Engineer: A cysteine on a strand, with a leucine on one side and a pair of lysines on the other, marks the site on our target, a bacteriocin-protection protein from Bacteroidota.

The target sequence is: METKDGKQAIYAKTRKDWRTWLSQNSQTEKSVWLILYHKKSDVQSVNLVEATEEALCFGWIDSLCKKRDAESYYLTFSHRNPKTSKWSKPNRERAERMIKENLMTEFGQKLIDIAKATGKWEPTDTEK

The starting minibinder, with 64 residues in three helices, is: MTEKEAYDRIWEKIAELDKLIAEGKLTDEIDEEYEAWAKQWFKDPEMLEEMLEILEHVAEKAYR

Predicted complex (target, then binder):
Amino acid sequence: METKDGKQAIYAKTRKDWRTWLSQNSQTEKSVWLILYHKKSDVQSVNLVEATEEALCFGWIDSLCKKRDAESYYLTFSHRNPKTSKWSKPNRERAERMIKENLMTEFGQKLIDIAKATGKWEPTDTEK
Amino acid sequence: MTEKEAYDRIWEKIAELDKLIAEGKLTDEIDEEYEAWAKQWFKDPEMLEEMLEILEHVAEKAYR
Repeated sequence: METKDGKQAIYAKTRKDWRTWLSQNSQTEKSVWLILYHKKSDVQSVNLVEATEEALCFGWIDSLCKKRDAESYYLTFSHRNPKTSKWSKPNRERAERMIKENLMTEFGQKLIDIAKATGKWEPTDTEK
Repeated sequence: MTEKEAYDRIWEKIAELDKLIAEGKLTDEIDEEYEAWAKQWFKDPEMLEEMLEILEHVAEKAYR
């Protein structure tokens, strides 16, 4: 098992593999490093767009990006904090697309519902 | 996208990230080790486009 700074690092060859990990672990684990390989690498992996979309479906969001080697990098994924997290326009659009495509799960929808109820979903006149 | 266009957009995004960090809206999600590694990408337009995608994604975190 690979680790980075004492936290588990995992590899997902495909979008489906990443979604499977999220389905099994996203509601019990606090965070993970996901290993992503660059487009030019001979090693396949879930890509940034796919990884971000699937994470959102389970109420997760990425943060820290760190170098791994010449062909790969780490991206931290963790559960979105419903008390402090606001939803960006890109993330709102991403969520709407995931719902339309029937990929959103109850776990991601719950966080969306909380955000709408607490004023963290839609921007105010002073927000960008 | 041309190499110059990608390079210009990368620096513009880095400046945006620096501003967000200074304002306390974002923690430093891209460090000096990543930046040094990314210098290997500047001669490859496809890698520059991927770098820009990563930086734009990091900037989104200021609004999470």

What kind of evidence do we have?

Analyst: Every structure and outcome here is a computed prediction, and none is an assay measurement. Each design edits the binder and is compared with the baseline, the best design so far.

Engineer: What does K19->E + W37->L do?

Analyst: The modelled interaction gets weaker. These edits reverse a charge on helix 1 and shrink an aromatic side chain on helix 2. Neither this design nor the start is placed reliably on the target, so no contact explains it.

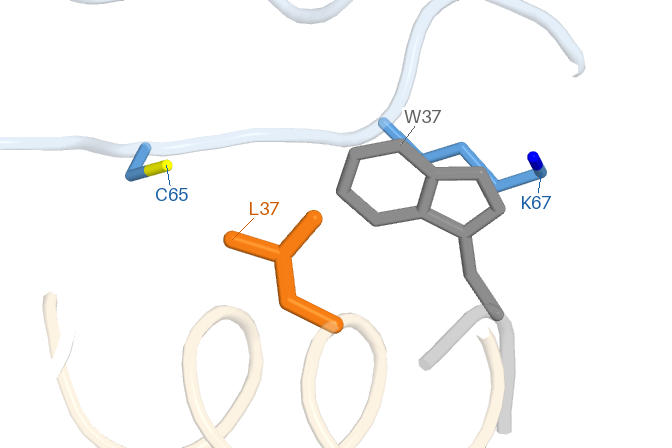
W37->L near target C65 and K67, with the old binder laid onto the new pose, the old side chain gray, the new one orange and target residues blue. Dashes in these pictures mark polar contacts in a single prediction; the discussion ignores those that don't recur across predictions.

Engineer: And E50->D + E53->R, on helix 3?

Analyst: This weakens the modelled interaction too. One acid shortens and the other becomes a base, but the binder's position stays uncertain, so the cause is open.

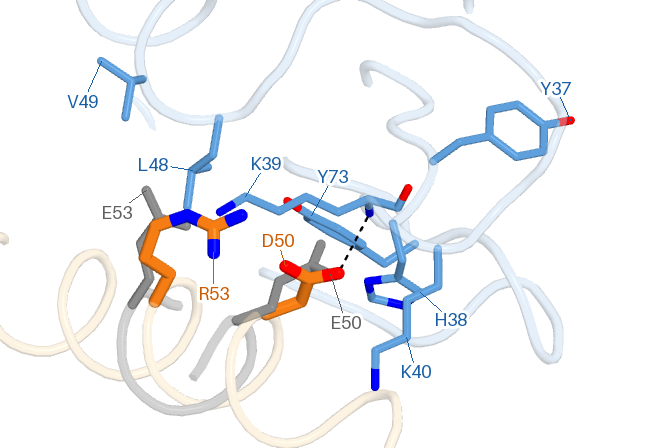
E50->D + E53->R with target H38, K39, K40, L48 and Y73.

Engineer: How does E29->Y + W37->Q fare?

Analyst: The predicted interaction is about the same. Helix 2 gains an aromatic side chain in one place and loses one in another, without settling on the target. The start remains the baseline.

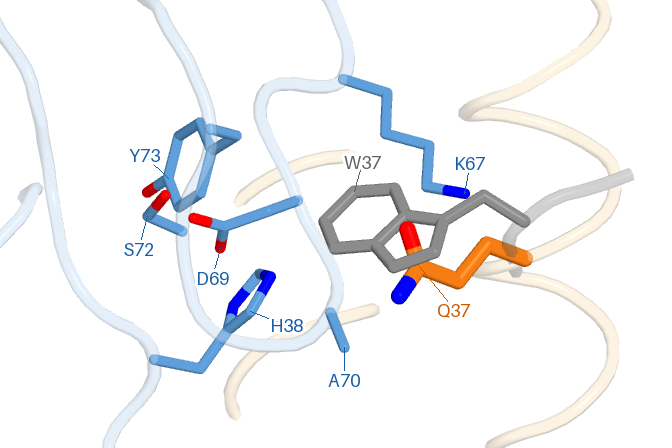
W37->Q with target H38, K67, D69 and Y73.

Engineer: What about W37->L alone?

Analyst: The modelled interaction weakens, so this edit can hurt without K19->E. Lost bulk is a doubtful explanation, since the glutamine design held level, albeit with a second edit. There are no dependable contacts to decide it.

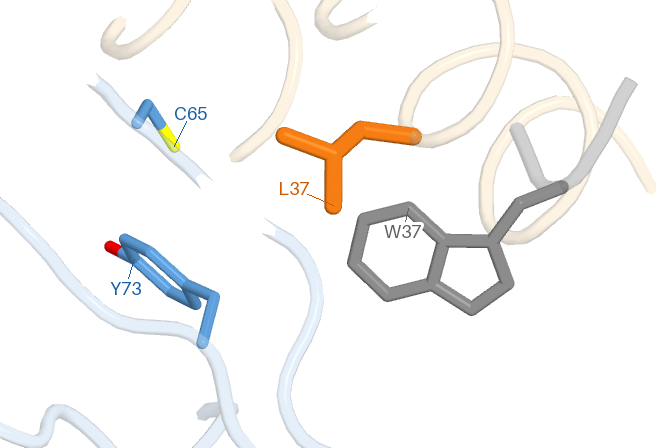
W37->L near target C65 and Y73, with the old binder overlaid on the new pose.

Engineer: What happens with D31->V + E50->Q?

Analyst: The result is a weaker modelled interaction. Helices 2 and 3 each lose a negative charge, but with the placement unresolved, I can't assign the loss to either.

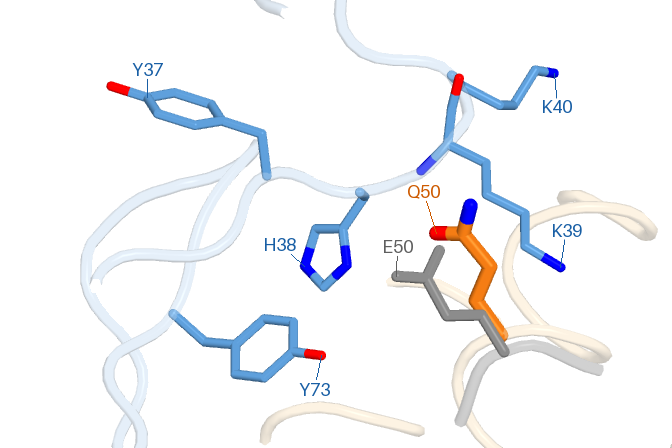
E50->Q beside target H38, K39 and K40.

Engineer: And with Y34->Q + Y63->N?

Analyst: Again the predicted interaction gets weaker. Tyrosines on helices 2 and 3 become smaller amides, which offer less surface to bury, though no trustworthy pose ties that to the target.

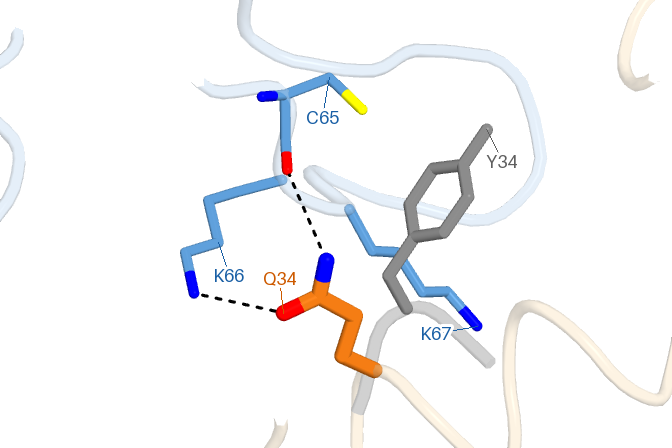
Y34->Q beside target C65, K66 and K67.

Engineer: How about E46->D + R64->H?

Analyst: The modelled interaction hardly moves. The acid on helix 3 shortens and the binder's terminal arginine becomes a mostly neutral ring. The docking stays uncertain, and neither edit is kept.

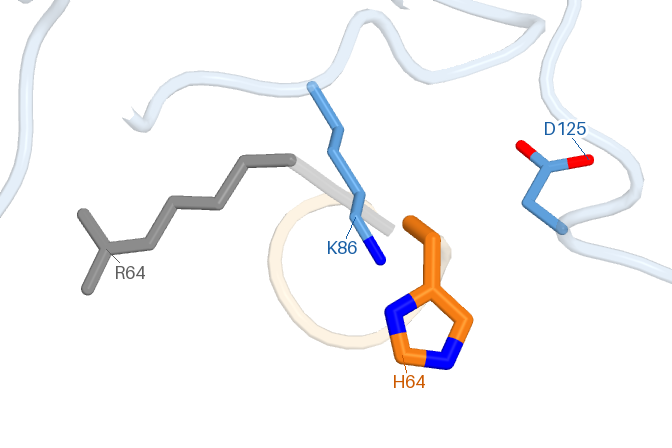
R64->H near target K86 and D125, with the old binder overlaid on the new pose.

Engineer: What comes of E53->R + I54->R?

Analyst: It gives a weaker predicted interaction. Adjacent arginines replace an acid and a hydrophobic residue on helix 3. Positive charge may suit this lysine-rich site poorly, but that is a guess without reliable contacts.

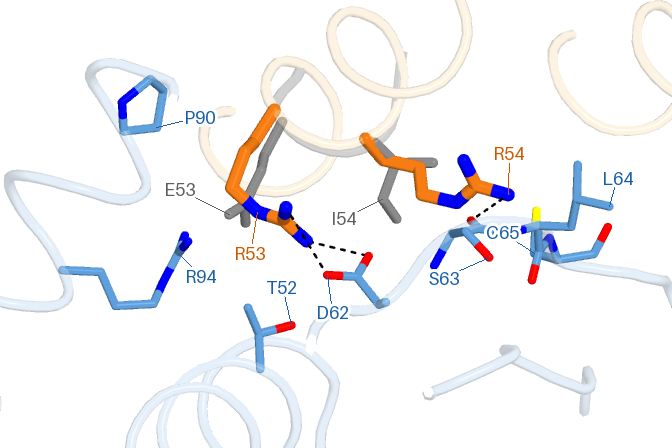
E53->R + I54->R near target D62, L64, C65 and R94, with the old binder overlaid on the new pose.

Engineer: What does A15->E + W37->K give?

Analyst: The modelled interaction weakens. Helix 1 gains an acid and helix 2 trades its ring for a flexible base. The binder is still not clearly placed, so the reason is unknown.

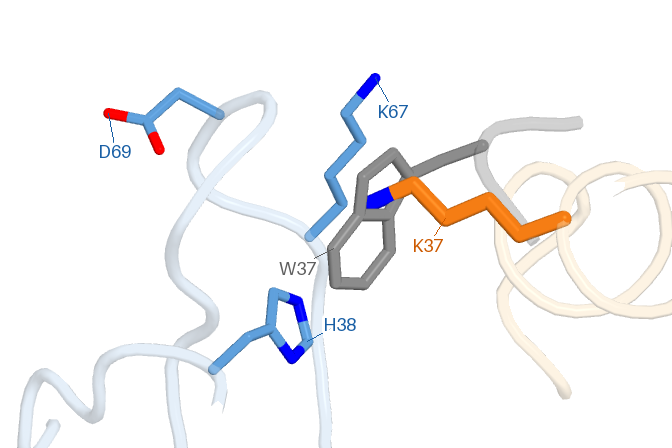
W37->K near target H38, K67 and D69, with the old binder overlaid on the new pose.

Engineer: And E46->R + R64->K?

Analyst: The predicted interaction holds roughly level. A charge reversal on helix 3 and a swap of bases at the terminus leave the pose unresolved. The baseline is still the start.

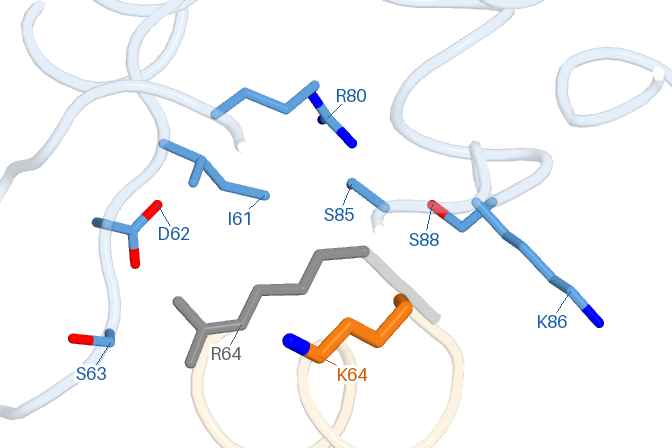
R64->K with target I61, D62, K86 and S88.

Engineer: How does A15->E + K61->F fare?

Analyst: The modelled interaction gets much stronger, and the binder now has a well-defined position. Its F61, on helix 3, lies against target strand residues D62, S63 and L64. A flat, nonpolar ring plausibly covers that stretch better than a charged lysine. Binder E15 makes no lasting target contact, so the geometry points to F61, though the edits aren't separated. Both enter the new baseline.

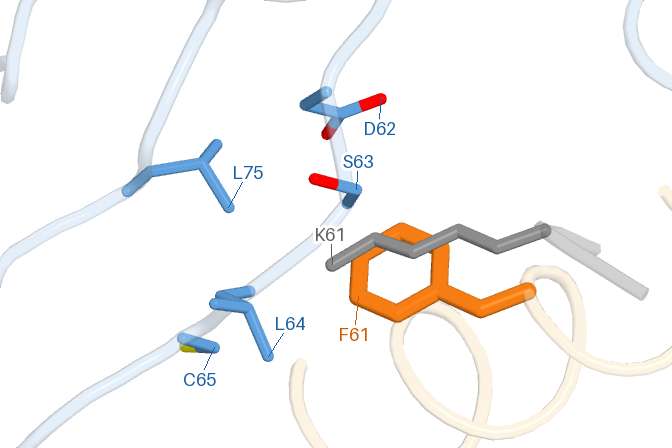
K61->F with target D62, S63, L64, C65 and L75.

Engineer: From there, what does E53->V + I54->R do?

Analyst: It makes the modelled interaction much weaker, and the defined pose is lost. In the baseline, binder E53 rests against target L48, and binder I54 against target Y73. Valine has less reach and favors helices less, while arginine brings a charge to a nonpolar contact. Either could be responsible.

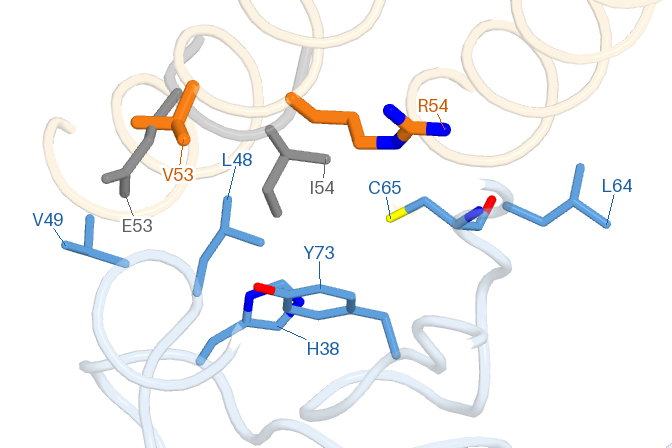
E53->V + I54->R near target L48, V49 and Y73, with the variant overlaid on the earlier pose.

Engineer: What about E50->D + F61->K?

Analyst: The predicted interaction is far weaker, with no reliable placement. Binder E50 in the baseline lies against target H38 and hydrogen bonds to it and to the backbone of target K39. Aspartate may be too short for that, and lysine removes the ring from the target strand, so two separate patches are disturbed at once.

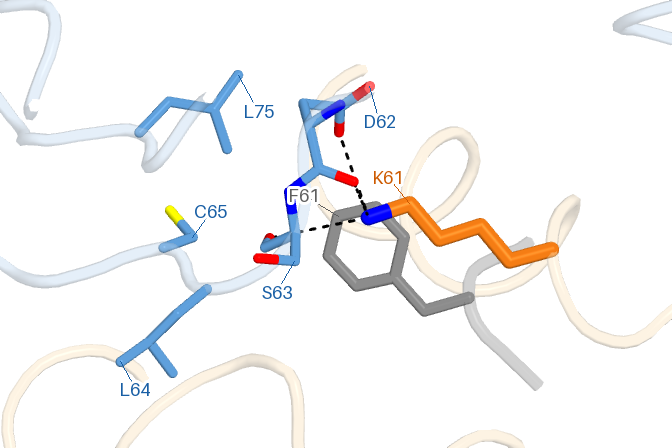
F61->K beside target D62, S63 and L64.

Engineer: And K19->E + F61->K?

Analyst: Here too the modelled interaction gets much weaker and the pose becomes uncertain. Binder K19 has no stable target contact to lose, whereas F61 covers target D62 through L64. Both designs that restore the lysine fall sharply, which suggests the ring matters, although each carries another edit.

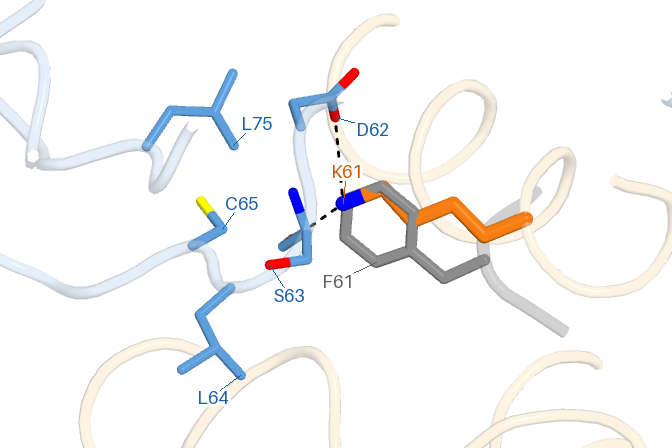
F61->K with target D62, S63, L64, C65 and L75.

Engineer: What happens with M51->F + F61->Y?

Analyst: The modelled interaction gets weaker, so the baseline stands. On helix 3, F51 leans on target H38, which M51 only grazes. Binder Y61 keeps target D62 and S63 but loses L64. Elsewhere, binder Y7 gains contact with target D69, while binder D18 loses its salt bridge to target K66. The added hydroxyl may shift the ring off the leucine, or the bulkier F51 may tilt the binder.

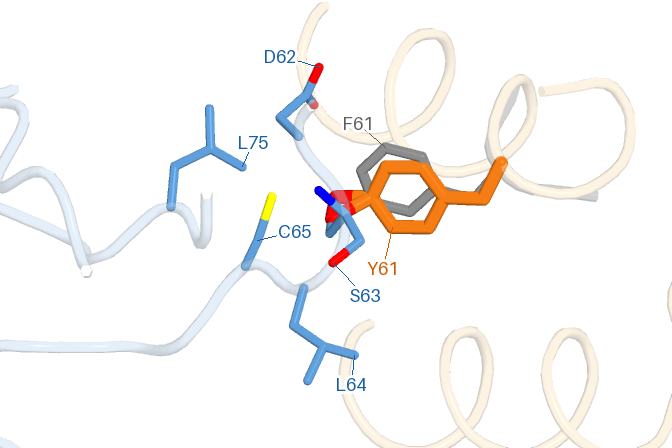
F61->Y beside target D62, S63, L64 and C65.

Engineer: How about D8->E + E50->I?

Analyst: The predicted interaction gets stronger. On helix 1, E8 keeps the salt bridge that D8 makes with target K67. Binder I50 gives up the glutamate's hydrogen bonds and nestles against target H38, K39 and K40. Nearby, binder E46 shifts from target K39 to K40, and binder M47 leaves target H38.

Lysines have long hydrocarbon stems, so these and the histidine ring may offer isoleucine a good nonpolar surface. The longer acid at position 8 could also contribute. Both edits join the baseline.

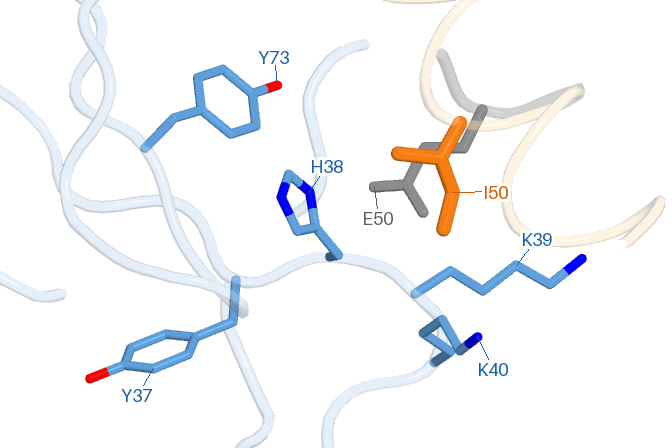
E50->I with target Y37, H38, K39, K40 and Y73.

Engineer: What comes of W11->I + I54->V?

Analyst: The modelled interaction weakens greatly, and the binder no longer docks convincingly. In the baseline, W11 on helix 1 spreads across target C65, K66, K67 and Y73, and binder I54 meets that same tyrosine. Both replacements are hydrophobic but smaller, so I infer that size and shape matter here, without knowing which edit costs more.

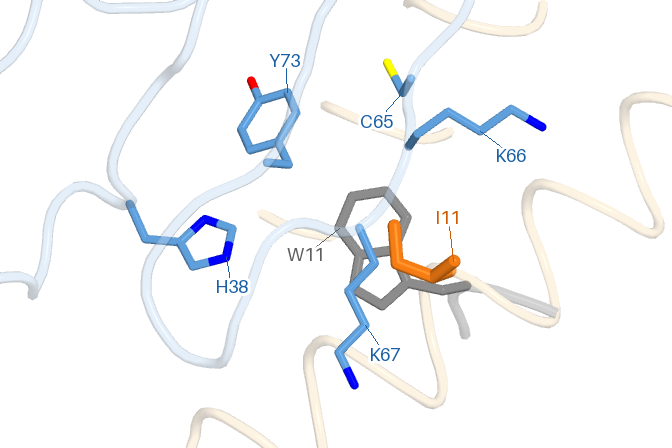
W11->I near target C65, K66, K67 and Y73, with the variant overlaid on the earlier pose.

Engineer: What does D31->L do?

Analyst: It strengthens the modelled interaction and is carried forward. Neither aspartate nor leucine at this helix 2 position touches the target consistently, and the contact change is remote: binder E46 regains target K39. That hardly explains the gain. Leucine favors helices more than aspartate or valine and might steady the binder, though the earlier valine design had another edit and a different baseline.

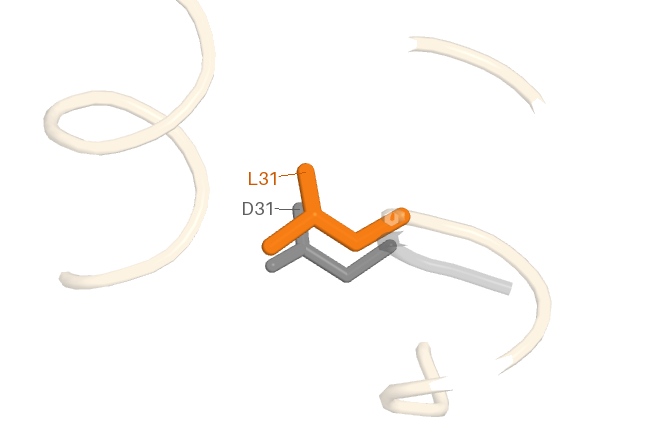
D31->L, with no target residue close enough to be drawn.

Engineer: Which design is best overall?

Analyst: It is the one with D8->E + A15->E + D31->L + E50->I + K61->F. Its modelled interaction is much stronger than the start's, and its interface is predicted with confidence.

Its sequence is: MTEKEAYERIWEKIEELDKLIAEGKLTDEILEEYEAWAKQWFKDPEMLEIMLEILEHVAEFAYR

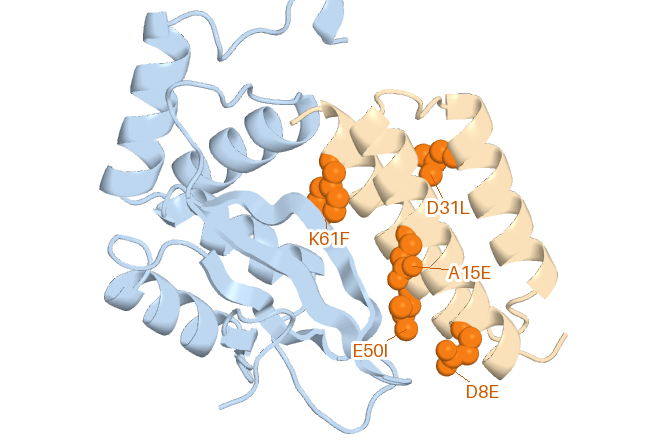
The whole final complex, with the target pale blue, the binder pale orange and side chains that differ from the start as orange spheres.

Engineer: So what does this target want from a binder?

Analyst: The predictions favor nonpolar cover around target C65 and Y73. That means phenylalanine at binder position 61 along target D62 through C65, valine at 58 against the cysteine, and a broad tryptophan at 11 with isoleucine at 54 against the tyrosine. Isoleucine at binder position 50 appears to suit the target loop from H38 to K40, and leucine at 31 helps from outside the interface.

Around that center, the model pairs opposite charges. Binder E8, D18 and D44 bridge to target K67, K66 and K40 respectively, binder E60 to target R94, and binder R64 to target D62. Hydrogen bonds join binder Y7 to target H38 and binder H57 to target D62. None of these pairings is tested alone.

The predictions disfavor lysine or tyrosine at binder position 61, smaller side chains at 11 and 54, arginine at 54 and aspartate at 50, though all of those warnings come from paired edits. What they favor overall is a bulky, uncharged center, edged by acids facing the target's lysines.